# A nanobody on the helical face of an LpdD-like protein

The surface covered by this nanobody was largely helical, a strip of small and branched hydrophobic side chains bordered by charged ones, with loops and a strand alongside. It belonged to an LpdD-like chaperone-like domain-containing protein from Bacillota.

Target sequence: MDERIKLTQGTGKTALNYEITPVGKDILILLTGGDAHIGCTAIGDDGRLSSYTPQSHKDDALAIPLAKKVSQNLHCVCTVVAGFHLDDITREEIAEVVANAEQGMTQVLEAIEKN

Starting nanobody: EVQLLESGGGEVQPGGSLRLSCAASGFTFSDYFMSWYRQAPGKQREWVSTIFTGGRPLYAESVKGRFTISRDNAKNTLYLQMSSLRAEDTAVYYCAAYPVSSSLPFSLYDISELYWGQGTLVTVKP

The predicted pose of the binder on its target:
Amino acid sequence: MDERIKLTQGTGKTALNYEITPVGKDILILLTGGDAHIGCTAIGDDGRLSSYTPQSHKDDALAIPLAKKVSQNLHCVCTVVAGFHLDDITREEIAEVVANAEQGMTQVLEAIEKN
Amino acid sequence: EVQLLESGGGEVQPGGSLRLSCAASGFTFSDYFMSWYRQAPGKQREWVSTIFTGGRPLYAESVKGRFTISRDNAKNTLYLQMSSLRAEDTAVYYCAAYPVSSSLPFSLYDISELYWGQGTLVTVKP
């Protein structure tokens, strides 16, 4: 079924999970990992961006690039809700999350185009 | 002033090899994670590979097994050995430095905050 796509990028505690739901031509994405929560909501509209990050959350670094990339590549509205947390995350683990998120953006676009 | 200067790009036949270099200055090279990104015509910039300060590499799935990232801290130089090149590898390749920061964990995720080189063009002929 093409109503919702699920994929995981990376392995272990730095892995990222994507749930991709088409809403007409537009896209809704839930991006989680580690201790999942709602940390940021970002709305991309073909280069325009609006976001909200609840107090004490920094998930905008995951939500914003994905919302921008999907909306610009597909010329649609893309809303991303992101929540990732690891206690005592190290600099290397942060870089692994970044690498997973970069690869995940490519995989998300490929998954949407194939379905 | 941070400066990253890529070199080694050029035209190559499918299946061929190229070695890219990135000369770095203006920061303590050995303290930085270093990355390669690429941008194909008409596409957004995409991550290719990262090498950590200790030398451990990460690769995008599309290049894993074909590209090898390495660094020479004595020469302040980052390398990308590319082999088994394909038409889809045609792009401008950018060297990037992943800032060392203790202020916000995910602020380093925004690629506009990386230090960037000017790029070197790799063309894989049809």

Numbering runs sequentially along each chain, not by an antibody scheme, and residues are the nanobody's unless assigned to the target. All structures and binding effects here were computed, not measured, and may be mistaken.

## The rim of CDR3 and CDR1

The first step, tyrosine in place of Leu114, left computed binding about level. The leucine had no lasting contact and the tyrosine only grazed target Val98, so the starting design remained the incumbent, the best so far.

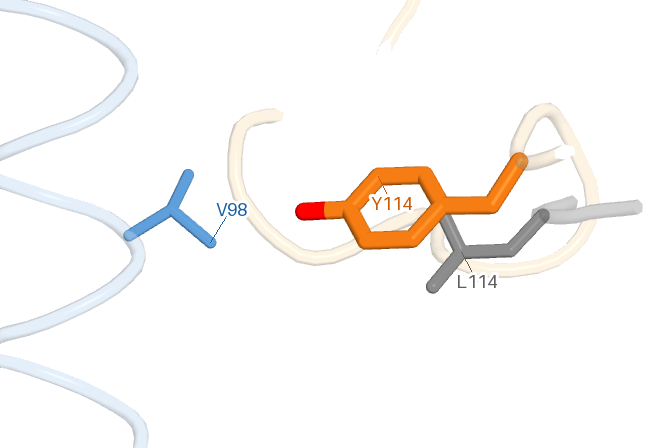
Tyrosine (orange) in place of Leu114 (gray), beside target Val98 (blue). Dashes in these pictures mark polar contacts in a single prediction; a bond that most other predictions lack is treated as absent in the text.

Serine in place of Asp31, methionine in place of Tyr98, leucine in place of Val100 and threonine in place of Phe106 together made little predicted difference and were dropped. Thr106 gave up the ring's packing against target Lys58, Ala61 and Phe84. Perhaps in compensation, Met98 settled against target Val98, and Leu104 against target Ile94 and Val97.

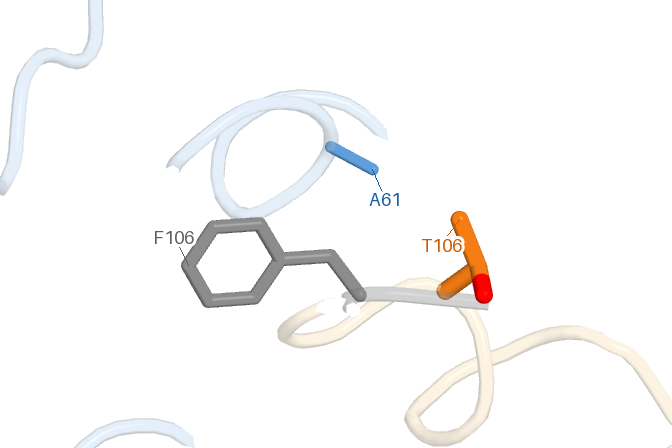
Threonine in place of Phe106, near target Ala61.

Proline in place of Leu104 was predicted to stabilize the complex and was kept. Neither residue held the target, but the pose shifted: Phe106 left target Phe84 for Thr90 and Arg91, and Tyr109 met target Lys58. Proline may have acted by restricting the loop's shape.

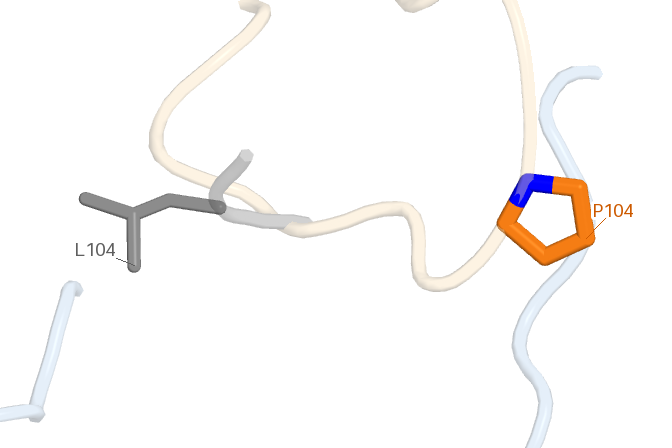
Proline in place of Leu104, with no target residue near enough to draw.

With glutamate in place of Tyr32 and tyrosine in place of Leu114, computed binding went up, and both were carried forward. Position 32, previously idle, formed a salt bridge with target Arg91, which Tyr98 and Leu108 also engaged in the shifted pose. Tyr114 again only brushed target Val98, making the charge pair the likelier cause, although it was never tried alone.

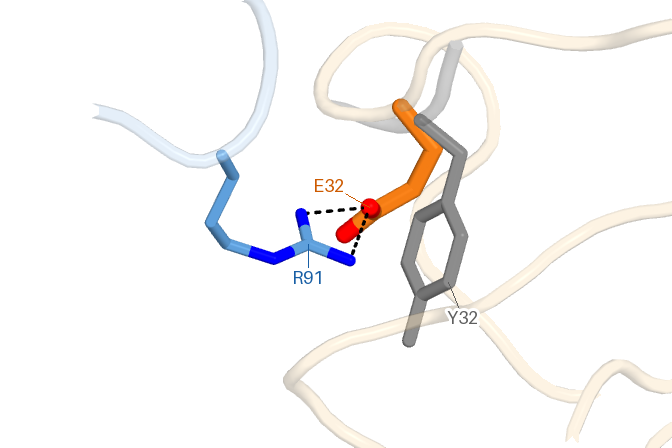
Glutamate in place of Tyr32, with target Arg91.

## CDR3 beside the target's Lys58 loop

Glutamate in place of Tyr109 sent computed binding sharply down. The ring had lain against target Ile94 and Val97, whereas the glutamate rested on target Lys58, close to the like charge of target Asp59. Lost hydrophobic packing and repulsion plausibly both contributed.

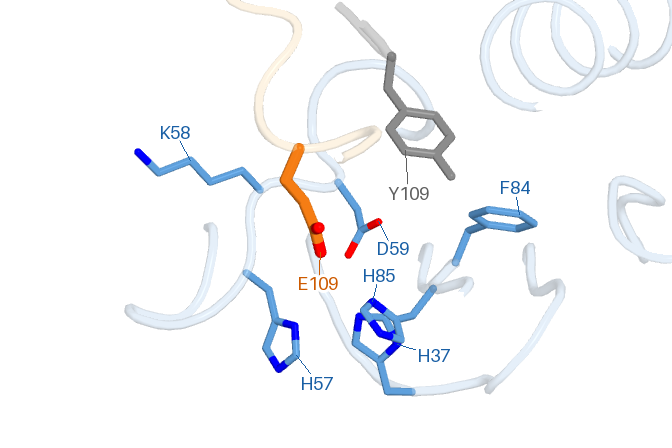
Glutamate in place of Tyr109, among target residues including Lys58, Asp59 and Phe84.

Aspartate in place of Tyr109 was also predicted to destabilize the complex, though less severely. It touched target Lys58 and hydrogen-bonded to its backbone, apparently a poor exchange for the ring's packing. The tyrosine stayed.

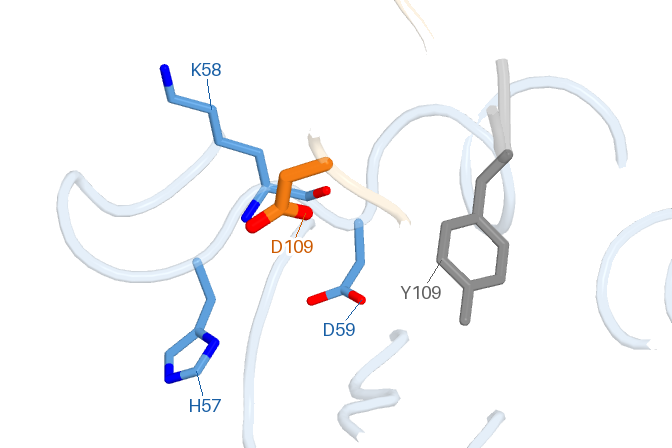
Aspartate in place of Tyr109, with target His57, Lys58 and Asp59.

## CDR2 and CDR3 along the helix

Asparagine in place of Phe52, with glutamine in place of Tyr98, lowered computed binding. Phe52 had spanned target Glu92, Ala95 and Glu96, while the asparagine touched and hydrogen-bonded to the first alone. Position 98 lost its backbone hydrogen bond with target Arg91, so either mutation could have been responsible.

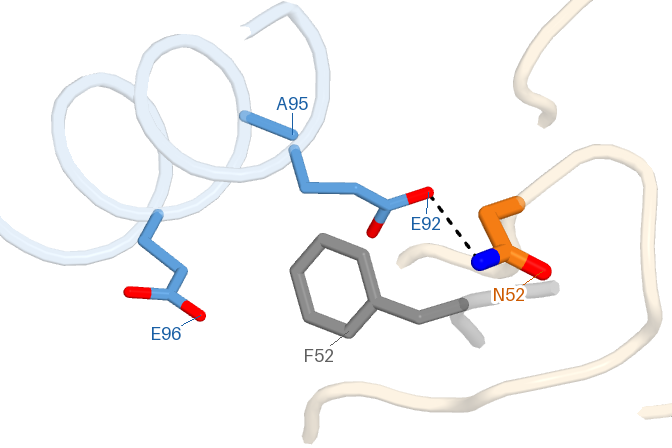
Asparagine in place of Phe52, with target Glu92, Ala95 and Glu96.

The next step put tyrosine in place of Phe52, arginine in place of Thr53, asparagine in place of Arg56 and histidine in place of Ile111, and was predicted to destabilize the complex greatly. The salt bridge from Arg56 to target Glu96 vanished, and Arg53 found no partner. Tyr52 still lay on the helix and His111 hydrogen-bonded to target Glu102, seemingly too little to compensate.

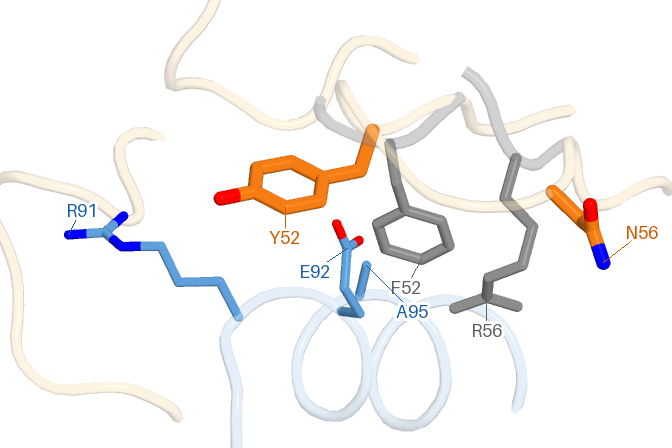
Tyrosine in place of Phe52 and asparagine in place of Arg56, with target Arg91, Glu92 and Ala95.

Leucine in place of Phe52, arginine in place of Pro99, threonine in place of Ser102 and tryptophan in place of Tyr109 raised computed binding, giving a new incumbent. Their own contacts hardly explained it: Leu52 kept only target Glu92, Arg99 and Thr102 contributed little contact, and Trp109 lay on target Lys58. The pose shifted, however, adding hydrogen bonds from Asp31 to target Arg91 and from Tyr37 to target Glu102.

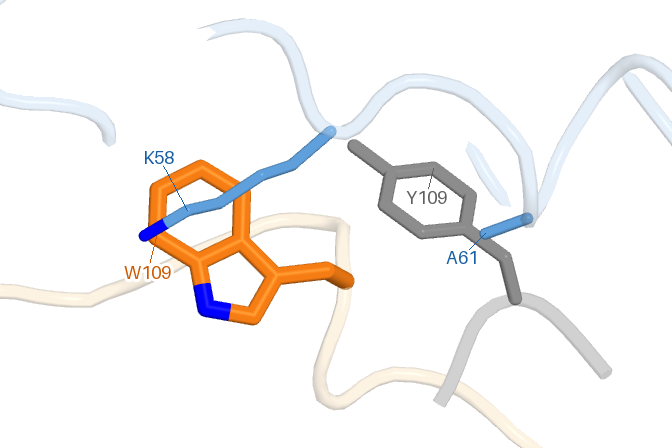
Tryptophan in place of Tyr109, with target Lys58 and Ala61.

## Around target Arg91 and Ile94

Tyrosine in place of Phe33 and proline in place of Ile111 brought a steep fall in computed binding. Tyr33 kept target Ala95 but lost target Arg91, and position 111 moved from target Ile94 to target Pro65. Asp31 and Val100 also lost their backbone hydrogen bonds with target Arg91.

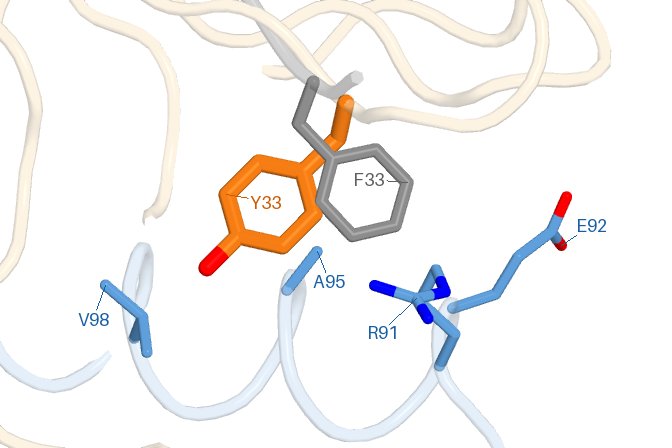
Tyrosine in place of Phe33, with target Arg91, Glu92, Ala95 and Val98.

Arginine in place of Phe106 was predicted to destabilize the complex. The ring had covered target Ile89, Thr90 and Arg91, but the arginine made no stable contact. A positive charge probably sat poorly beside the target's own arginine.

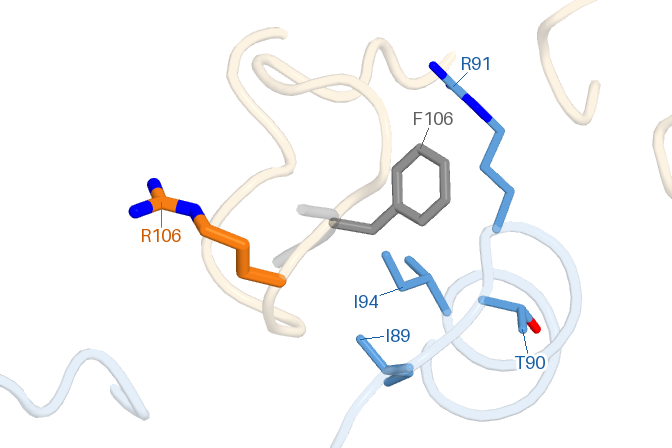
Arginine in place of Phe106, with target Ile89, Thr90, Arg91 and Ile94.

When tyrosine in place of Phe33 accompanied tryptophan in place of Leu108, computed binding went down. The larger Trp108 reached target Lys58 and Ile89 but left target Ile94. Target Arg91 lost the packing of position 33 and its backbone hydrogen bonds with Val100 and Ser101.

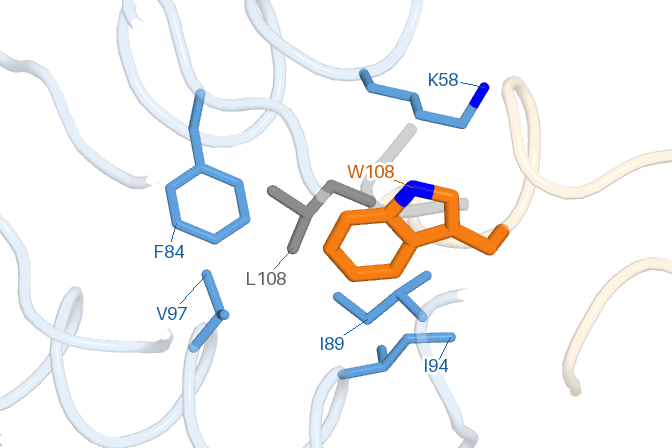
Tryptophan in place of Leu108, with target Lys58, Phe84, Ile89, Ile94 and Val97.

Lysine in place of Ile111 strongly destabilized the modelled complex. Packing against target Ile94 gave way to a salt bridge with target Glu102, and the shifted pose parted framework Gln44 and Arg45 from target Lys69. The charge pair seemingly could not repay those losses.

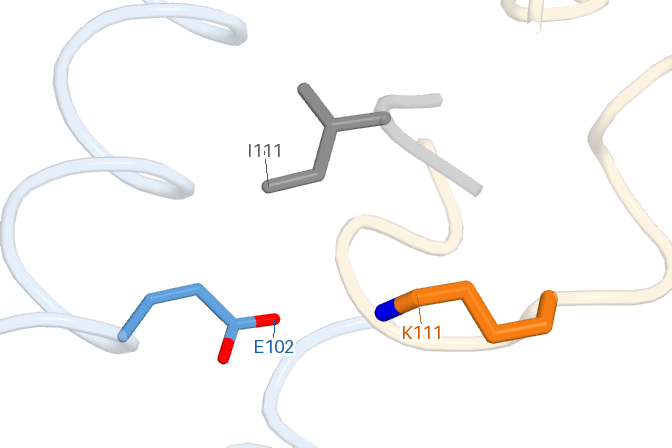
Lysine in place of Ile111, with target Glu102.

Alanine in place of Ser101 left computed binding essentially unchanged and was not adopted. The backbone hydrogen bond with target Arg91 survived, suggesting that the serine hydroxyl was dispensable.

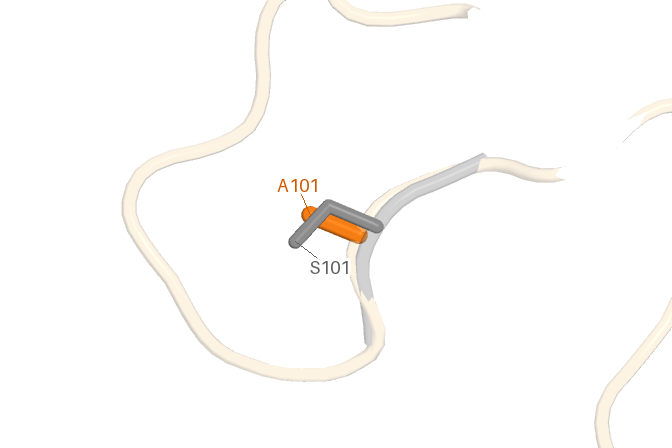
Alanine in place of Ser101, with no target residue near enough to draw.

Glycine in place of Asp31, asparagine in place of Thr53, leucine in place of Phe106 and tyrosine in place of Trp109 reduced computed binding. Leu106 preserved the ring's contacts, but Gly31 lost the backbone hydrogen bond with target Arg91. Position 109 slid from target Lys58 to target Asp59 and Ala61, and Leu108 released target Phe84 and Ile94. No single cause could be isolated.

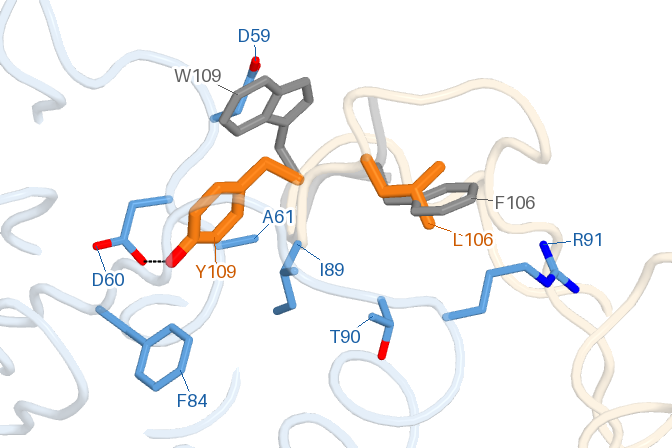
Leucine in place of Phe106 and tyrosine in place of Trp109, with target residues including Asp59, Ala61, Ile89 and Arg91.

Phenylalanine in place of Arg56, serine in place of Thr102, aspartate in place of Trp109 and leucine in place of Ile111 were predicted to destabilize the complex severely. Familiar liabilities coincided: position 56 lost its salt bridge with target Glu96, Asp109 approached the like charge of target Asp60, and position 111 came off target Ile94.

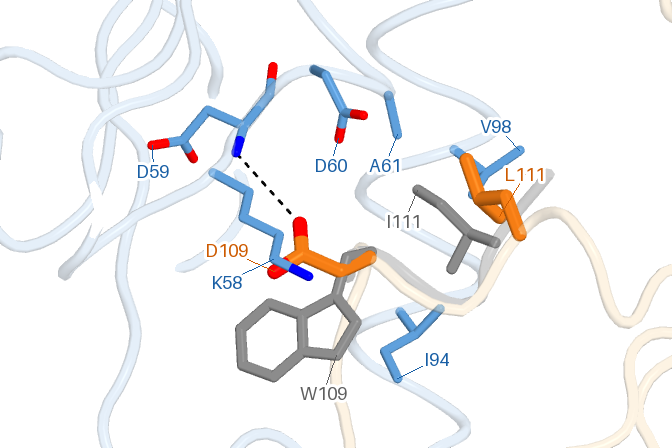
Aspartate in place of Trp109 and leucine in place of Ile111, with target residues including Lys58, Asp60 and Ile94.

With lysine in place of Ser101 and valine in place of Thr102, computed binding fell. Unlike alanine, lysine did not retain the backbone hydrogen bond with target Arg91. Val102 merely skimmed target Ile94, and Phe106 lifted from target Thr90 and Arg91, suggesting a disturbed loop.

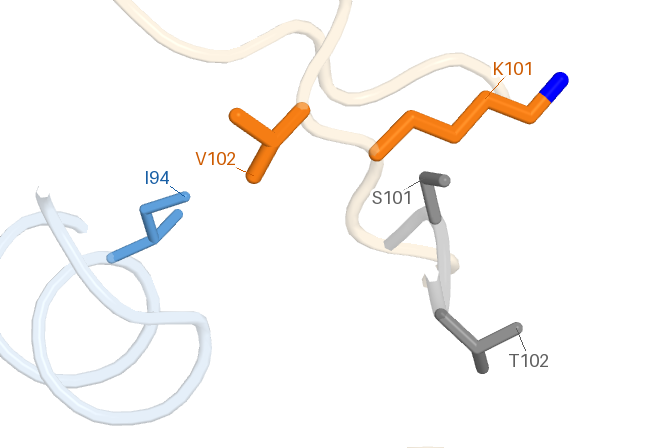
Lysine in place of Ser101 and valine in place of Thr102, with target Ile94.

Valine in place of Phe33 weakened predicted binding. It still touched target Ala95 but no longer target Arg91, the same contact that tyrosine had lost at this position.

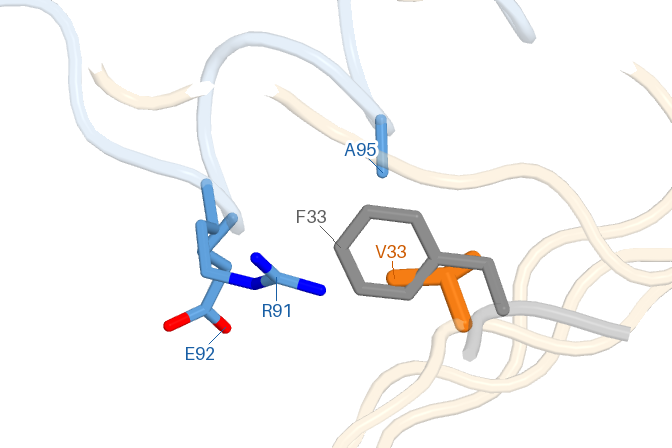
Valine in place of Phe33, with target Arg91, Glu92 and Ala95.

## The whole interface

The best design carried Glu32, Leu52, Arg99, Thr102, Pro104, Trp109 and Tyr114. Its computed binding stood far above the start's, and its interface was predicted with confidence.

Final nanobody: EVQLLESGGGEVQPGGSLRLSCAASGFTFSDEFMSWYRQAPGKQREWVSTILTGGRPLYAESVKGRFTISRDNAKNTLYLQMSSLRAEDTAVYYCAAYRVSTSPPFSLWDISEYYWGQGTLVTVKP

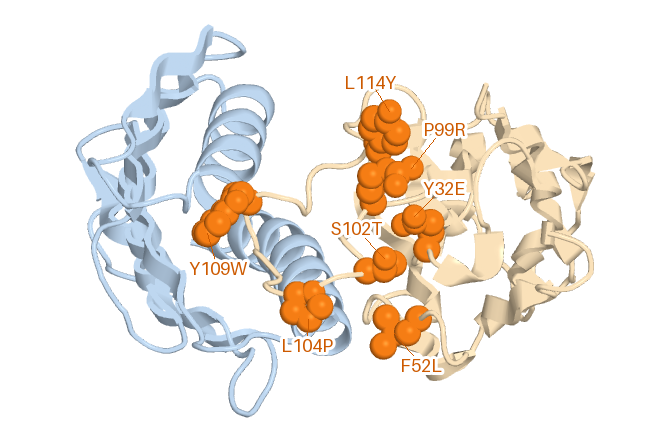
The final complex, with the target pale blue, the nanobody pale orange and the mutated side chains as orange spheres.

The predictions favored a binder that enclosed target Arg91, using phenylalanine at 33, a hydrophobic side chain at 106 and backbone hydrogen bonds from 31, 100 and 101, with proline at 104 in the same CDR3 loop. They favored aliphatic Val100, Leu108 and Ile111 against target Ile94, an aromatic ring at 109 by target Lys58, and Arg56 opposite target Glu96. The framework completed the interface, with Tyr37 and Trp47 at target Glu102, and Gln44 and Arg45 at target Lys69. They disfavored acids at 109, positive charges at 106 or 111, a smaller side chain at 33, and trading hydrophobic packing for an isolated polar contact.